# Designing a nanobody against a thioredoxin-like protein

Our target was a bacterial thioredoxin-like fold domain-containing protein.

Target sequence: MKIQVLGPGCARCKQLTANAQKAVMELDLDATVEKVEDLHEMMKYRVLSTPALVVDGTVKSLGRVLTPEAIKDLLRA

Starting nanobody, numbered sequentially along the chain: QVQLVESGGGLVQAGDSLTLSCAASGRTDSIYFMGWFRQHPGKEREFVASILWDDGFTYYADSVKGRFTISRDDVKNMVYLQMNSLKPEDTAVYYCAANSLNTPTKRSSKYNYWGQGTQVTVSS

Predicted starting complex, target first:
Amino acid sequence: MKIQVLGPGCARCKQLTANAQKAVMELDLDATVEKVEDLHEMMKYRVLSTPALVVDGTVKSLGRVLTPEAIKDLLRA
Amino acid sequence: QVQLVESGGGLVQAGDSLTLSCAASGRTDSIYFMGWFRQHPGKEREFVASILWDDGFTYYADSVKGRFTISRDDVKNMVYLQMNSLKPEDTAVYYCAANSLNTPTKRSSKYNYWGQGTQVTVSS
Repeated sequence: MKIQVLGPGCARCKQLTANAQKAVMELDLDATVEKVEDLHEMMKYRVLSTPALVVDGTVKSLGRVLTPEAIKDLLRA
Repeated sequence: QVQLVESGGGLVQAGDSLTLSCAASGRTDSIYFMGWFRQHPGKEREFVASILWDDGFTYYADSVKGRFTISRDDVKNMVYLQMNSLKPEDTAVYYCAANSLNTPTKRSSKYNYWGQGTQVTVSS
């Protein structure tokens, strides 16, 4: 499983990254969490709002800092 | 290579506090996570706490949440485990560990570097 946080590296982006890392740890998933801060890479997902959460190439959230609990619910679905 | 050295273990009574220290040396710029595991007699190592090197985000096992606090000093390359309200069931060998992989995990098999262990004994 590959989890990506898209955004320019602002405080909201950092918090979403930390929340995703916490969710992965709590679910004990074999997943990577990475930041995508390069504009060209972000354009491939055609996201208009940051931070964005992308799971295995699929955009799951836009413009929100999801709680670890909300992310866990997304990763279970 | 990264070398980890634990210190601060000892014998204490239930309800006491103790602080463990972990000194990291070598290629510390490659560390992604640092944390603590513990091993009860005859058991496998179990996760205690971790801290993200970059952002300082912390995670705790349910059994220690609210009693233990992990912290770091980036200048000294130190990680600390403050253990409060100690119980006899906290008796174990405590290991400092580090992970250079970009995988948030409680799994000991994913940690690349380990200290020698320090004994913590909590008498009732």

Every structure and outcome here came from a model's prediction, not from an experiment.

## Step 1: L52E

We began in the binder's CDR2 loop, where Leu52, which only grazed target Gln21, became glutamate. Predicted binding was stronger than for the starting nanobody, and this became the reference, our best design so far. Glu52 still only grazed Gln21, but binder Asp55 gained a salt bridge to target Lys14. Extra negative charge may have suited the nearby lysines.

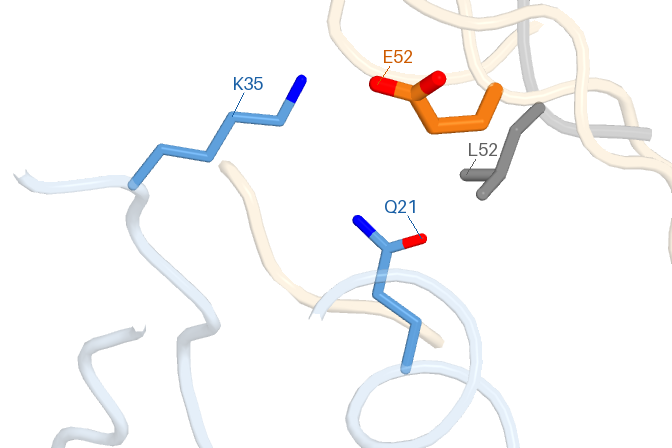
L52E beside target Gln21 and Lys35, with the old side chain gray, the new one orange and target residues blue. In every panel, a dashed line is a polar contact in that particular model; the text counts only contacts that most of the models share.

## Step 2: D55A

Next, alanine replaced binder Asp55, which formed salt bridges with target Lys14 and Lys35. Predicted affinity was lower, so the reference stayed. Ala55 made no lasting contact, probably because a methyl group could neither pair with the lysines nor reach far enough to pack.

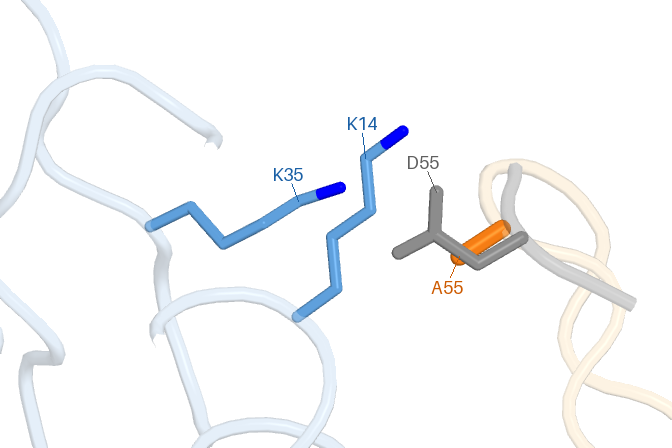
D55A with target Lys14 and Lys35.

## Step 3: F57I+P104L

Binder Phe57, resting against target Lys14 and Ala18, became isoleucine. In CDR3, Pro104, nestled among target Gln21, Val24, Met25 and Val33, became leucine. By the model, the pair was less likely to bind than the reference, and it was dropped. No reliable pose emerged, so contacts could not explain the loss.

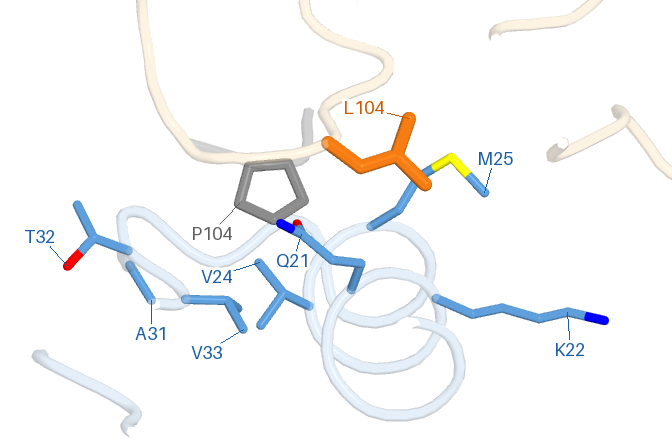
P104L among target residues including Gln21, Val24, Met25 and Val33.

## Step 4: F33A+F57S+R107S

Here three binder side chains shrank. Phe33 in CDR1 had touched target Gln21 and Met25, Phe57 had met target Lys14 and Ala18, and Arg107 had formed a salt bridge with target Asp28. Predicted binding was far weaker, and the reference stood. The binder's placement was uncertain; losing two rings and a charge together may have removed too much.

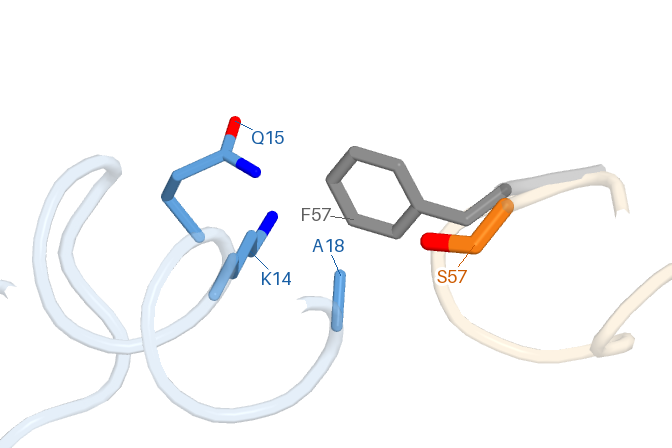
F57S laid onto the earlier pose, near target Lys14, Gln15 and Ala18.

## Step 5: P104F

This time binder Pro104 changed alone, putting phenylalanine in its place among target Gln21, Val24, Met25 and Val33. Predicted affinity fell far below that of the reference. The model found no convincing arrangement, and a plausible reading was that a spot suited to compact proline had no room for a large aromatic ring.

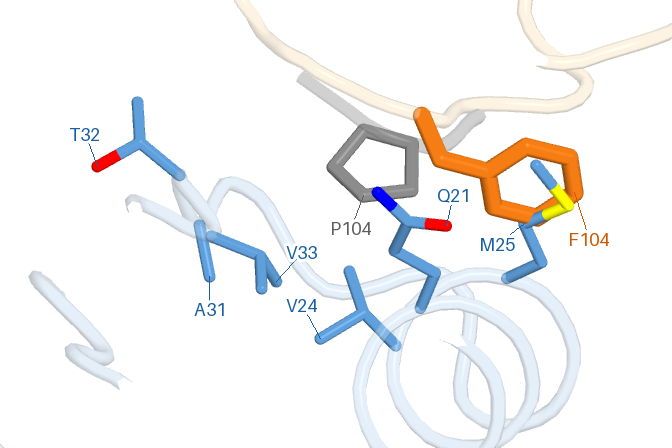
P104F laid onto the earlier pose, with target Gln21, Val24, Met25 and Val33.

## Step 6: N102P

Binder Asn102, hydrogen-bonded to the backbone of target Val33, became proline. The model judged this design more likely to bind, and it became the reference. Pro102 lay against target Thr32 and Glu34 and made a backbone-to-backbone hydrogen bond with Val33. Because proline restricts the backbone, it may have held CDR3 in a shape that matched this strand.

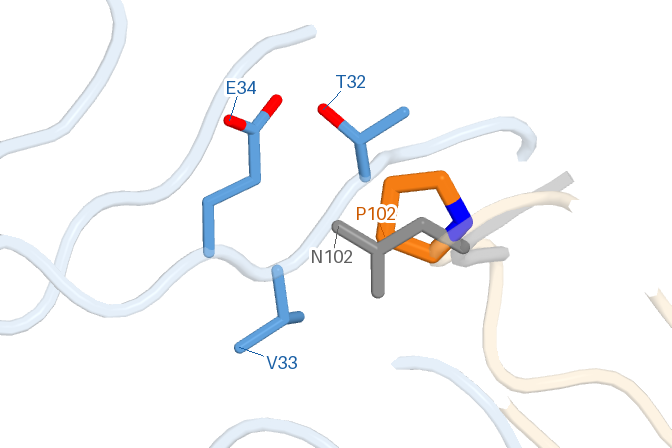
N102P alongside target Thr32, Val33 and Glu34.

## Step 7: D54A+D55K

Back in CDR2, alanine replaced Asp54, which brushed target Lys35, and lysine replaced Asp55, the salt-bridge partner of target Lys14 and Lys35. The result was far weaker predicted binding, and the pair was set aside. There was no dependable pose. Removing both acids while adding a positive charge near lysines may have been costly, though neither replacement could be blamed alone.

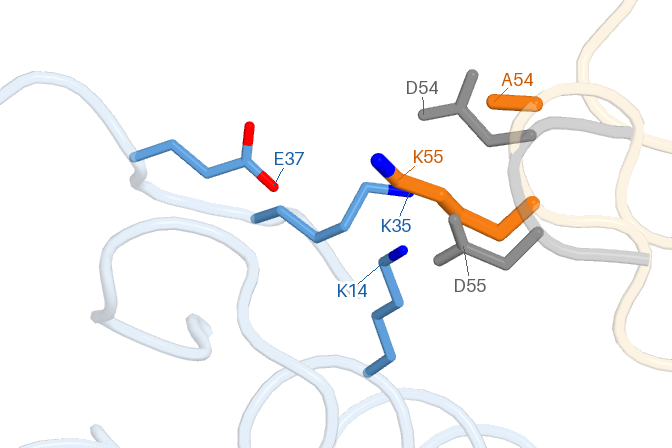
D54A+D55K near target Lys14, Lys35 and Glu37.

## Step 8: E52I

Binder Glu52, in only light contact with target Gln21 and Lys35, became isoleucine. Compared with the reference, predicted affinity was far lower, so glutamate stayed. Ile52 did pack against Gln21, but binder Tyr59 lost its hydrogen bond to that residue, and binder Asp55 and Phe57 stopped packing against target Lys14. In this setting, a local gain apparently unsettled the neighbors.

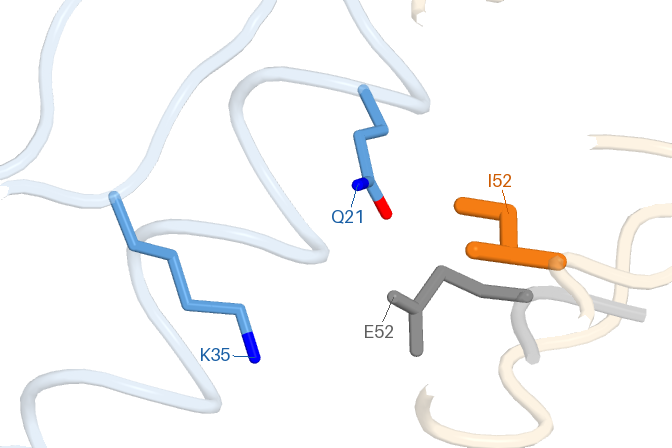
E52I with target Gln21 and Lys35.

## Step 9: S50L+D55K+Y59F

Three CDR2 positions changed together. Ser50 had scarcely reached target Met25, and Asp55 had paired with target Lys14 and Lys35. Tyr59 had hydrogen-bonded to target Gln21 while lying against Lys22 and Met25. Predicted binding was stronger, and all three replacements entered the reference.

Leu50 now packed against target Met25, Phe59 covered target Lys22, Met25 and Glu26, and Lys55 lay against target Lys35. Binder Glu52 also gained a salt bridge to Lys35 and a hydrogen bond to Gln21. Better nonpolar cover for the methionine may have helped, with Glu52 taking over some charge pairing, but the credit could not be divided.

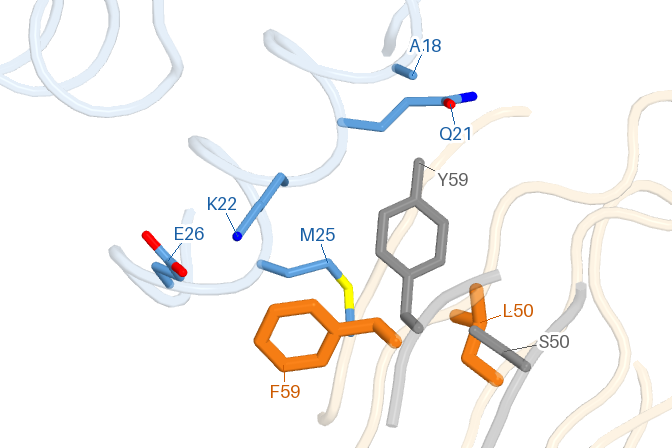
S50L+Y59F with target Ala18, Gln21, Lys22, Met25 and Glu26.

## Step 10: E52I

Isoleucine again replaced binder Glu52, which now held that hydrogen bond to target Gln21 and salt bridge to target Lys35. By the model, the variant was less likely to bind, and the reference was kept. Ile52 settled against target Ala18 and Gln21, while binder Phe57 lost its packing with target Gln21 and Met25. Here the new packing seemingly did not repay what was lost.

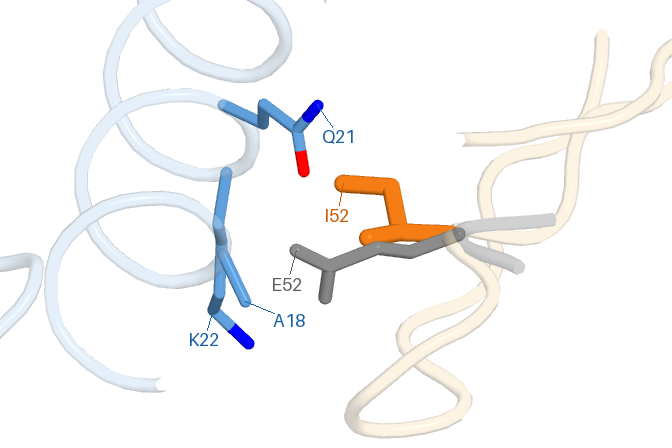
E52I near target Ala18, Gln21 and Lys22, with the old binder laid onto the new pose.

## Step 11: F33I

Binder Phe33, by now just skimming target Gln21, became isoleucine. Predicted affinity dropped sharply, leaving the reference in place. The model could not position this variant with confidence, and so faint a contact did not explain the loss. Perhaps the side chain mattered for how the binder's own loops sat together.

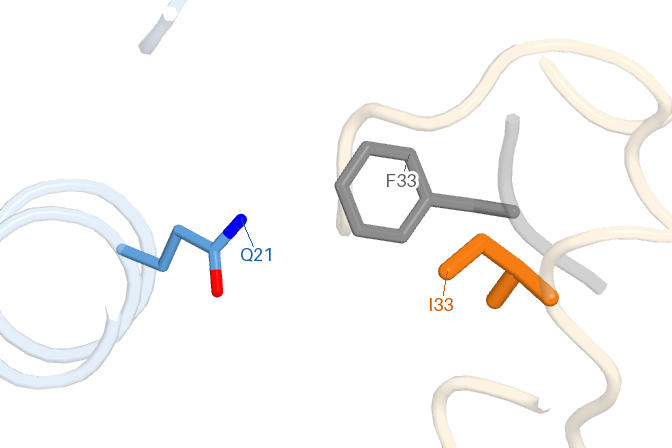
F33I beside target Gln21.

## Step 12: P104V+K110R

In CDR3, valine replaced Pro104, still seated among target Gln21, Val24, Met25 and Val33, and arginine replaced Lys110, a salt-bridge partner of target Asp30. Predicted binding came out far weaker, and neither was kept.

Arg110 preserved the salt bridge. Val104 made a backbone hydrogen bond with target Ala31 but packed against only Val24 and Met25. Binder Pro102 lost its backbone bond to target Val33, and binder Glu52 its salt bridge. Poorer seating of the loop was a possible cause, though the replacements were not separated.

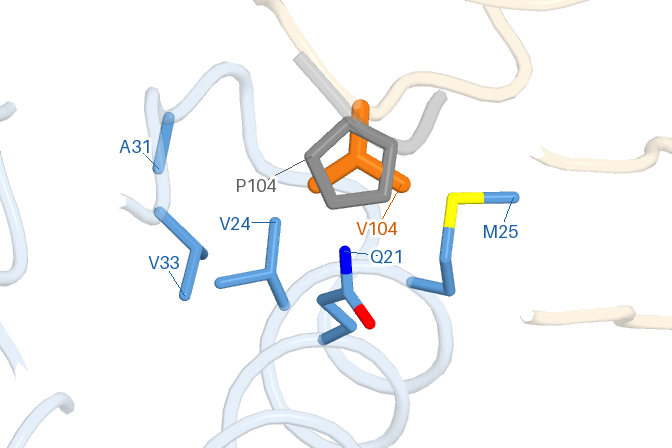
P104V among target Gln21, Val24, Met25, Ala31 and Val33.

## Step 13: T105I

Next door, binder Thr105, at the fringe of target Met25, became isoleucine. The model rated this far less likely to bind than the reference, and threonine stayed. With no trustworthy pose, the contacts offered no explanation, although the lost hydroxyl might have supported the loop's shape.

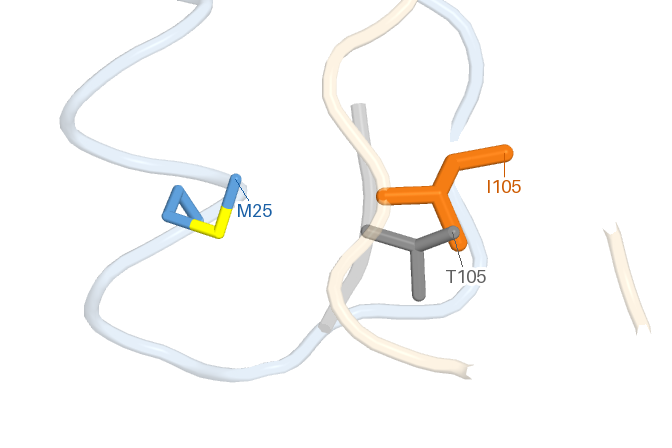
T105I next to target Met25.

## Step 14: F33T+E52I

Threonine replaced binder Phe33, which hardly met target Gln21, and isoleucine replaced binder Glu52, the partner of target Gln21 and Lys35. Predicted affinity was higher, making this the new reference.

The pose shifted. Thr33 had no consistent target contact, while Ile52 packed against target Ala18 and Gln21. Binder Tyr32 reached target Lys35, and binder Lys55 met target Ala18 and hydrogen-bonded to Asn19. Recall that E52I alone had weakened predicted binding from the same reference, so F33T made the difference alongside isoleucine. The smaller residue may have given the binder room to settle differently.

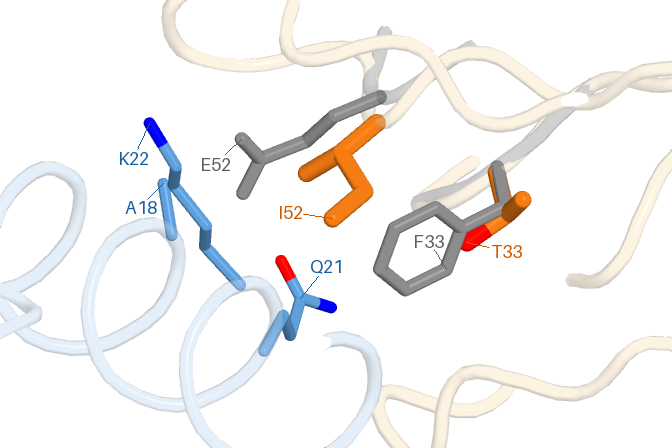
F33T+E52I near target Ala18, Gln21 and Lys22, with the old binder laid onto the new pose.

## Step 15: F57M

Binder Phe57, now lying across target Ala18 and Lys22, became methionine. Predicted binding weakened greatly, and the reference held. No clear pose came back. Both residues are hydrophobic, so the ring's flat, rigid shape may have been what suited this helix.

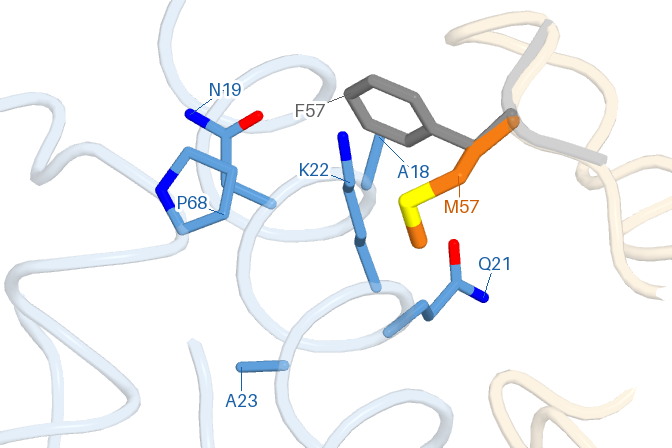
F57M laid onto the earlier pose, with target residues including Ala18, Asn19, Gln21 and Lys22.

## Step 16: D54E+F57Y+F59T

Binder Asp54, marginally touching target Lys14 and Ala18, lengthened to glutamate. Phe57, against target Ala18 and Lys22, became tyrosine, and Phe59, over target Lys22, Met25 and Glu26, became threonine. This design was far less likely to bind, by the model, and was discarded. Its pose was unresolved. Disturbing both aromatic contacts was a possible cause, but no single replacement was isolated.

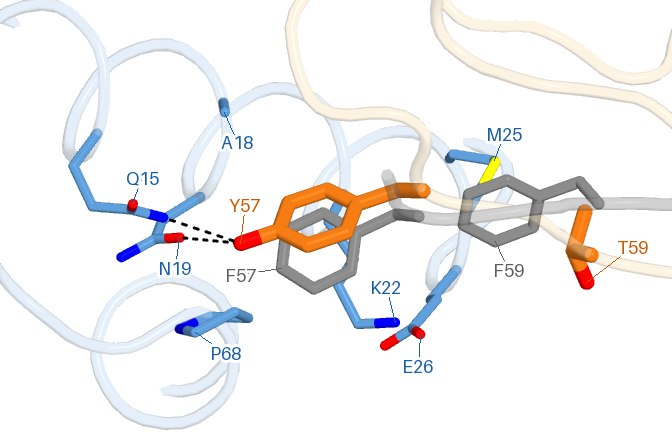
F57Y+F59T with target residues including Ala18, Lys22, Met25 and Glu26.

## Step 17: I52N+P104I

Asparagine replaced binder Ile52, which touched target Ala18 and Gln21, and isoleucine replaced binder Pro104, which touched target Gln21, Val24, Met25 and Val33. Predicted affinity was far lower, and the reference remained. In a shifted pose, Asn52 only brushed Gln21 and Ile104 kept only Met25. Thinner packing at both positions probably outweighed a new salt bridge from binder Asp54 to target Lys35.

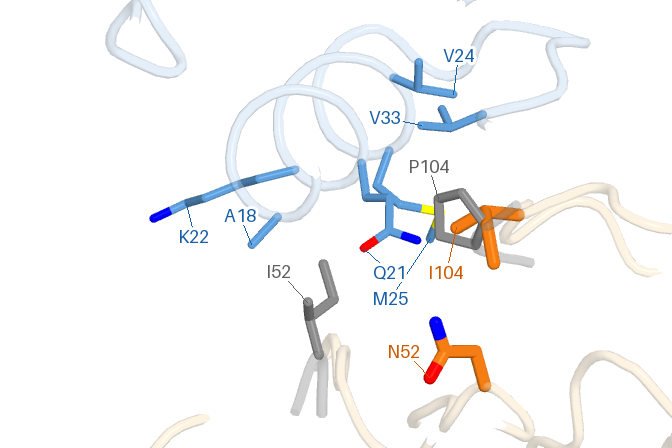
I52N+P104I with target Ala18, Gln21, Lys22, Val24, Met25 and Val33.

## The final design: F33T+S50L+L52I+D55K+Y59F+N102P

The best design overall came from step 14. Its predicted binding was far stronger than the starting nanobody's, although the model was only moderately confident of the interface.

Final sequence: QVQLVESGGGLVQAGDSLTLSCAASGRTDSIYTMGWFRQHPGKEREFVALIIWDKGFTFYADSVKGRFTISRDDVKNMVYLQMNSLKPEDTAVYYCAANSLPTPTKRSSKYNYWGQGTQVTVSS

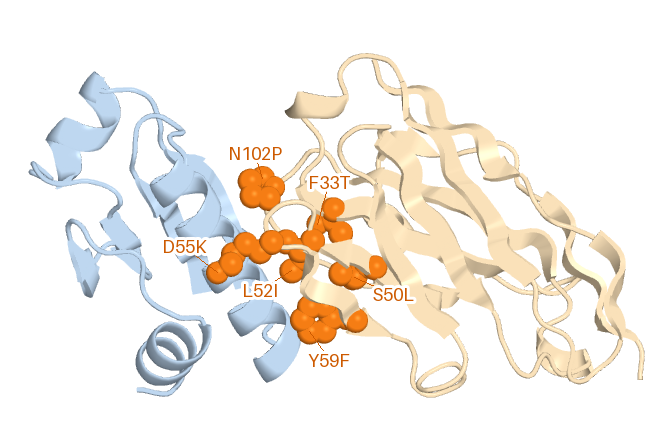
The whole final complex, with the target pale blue, the binder pale orange and side chains that differ from the start as orange spheres.

## What this target wanted from a binder

So what did the predictions favor? First, they favored a largely nonpolar CDR2 face against the target helix from Ala18 to Glu26. Binder Leu50 and Phe59 covered target Met25, while Ile52 and an aromatic Phe57 met target Ala18. Leu50 and Phe59 arrived together with Lys55, so their separate worth remained unknown.

Second, they favored compact, rigid residues in CDR3. Binder Pro104 sat between the target's helix and strand, and every variant that replaced it had weaker predicted binding. Pro102 helped on its own, and in the final pose its neighbor Thr103 hydrogen-bonded to the backbone of target Val33.

Third, some preferences depended on their surroundings. Binder position 52 did better as glutamate while Phe33 was present, and isoleucine paid off only with Thr33. At binder position 55, aspartate outperformed alanine, and lysine was accepted in a design that retained Asp54.

The predictions argued against bulkier residues at binder position 104, giving up Phe57, isoleucine at 33 or 105, and removing the acids at 54 and 55 together. They favored keeping the proline and aromatic contacts intact and treating positions 33 and 52 as a pair.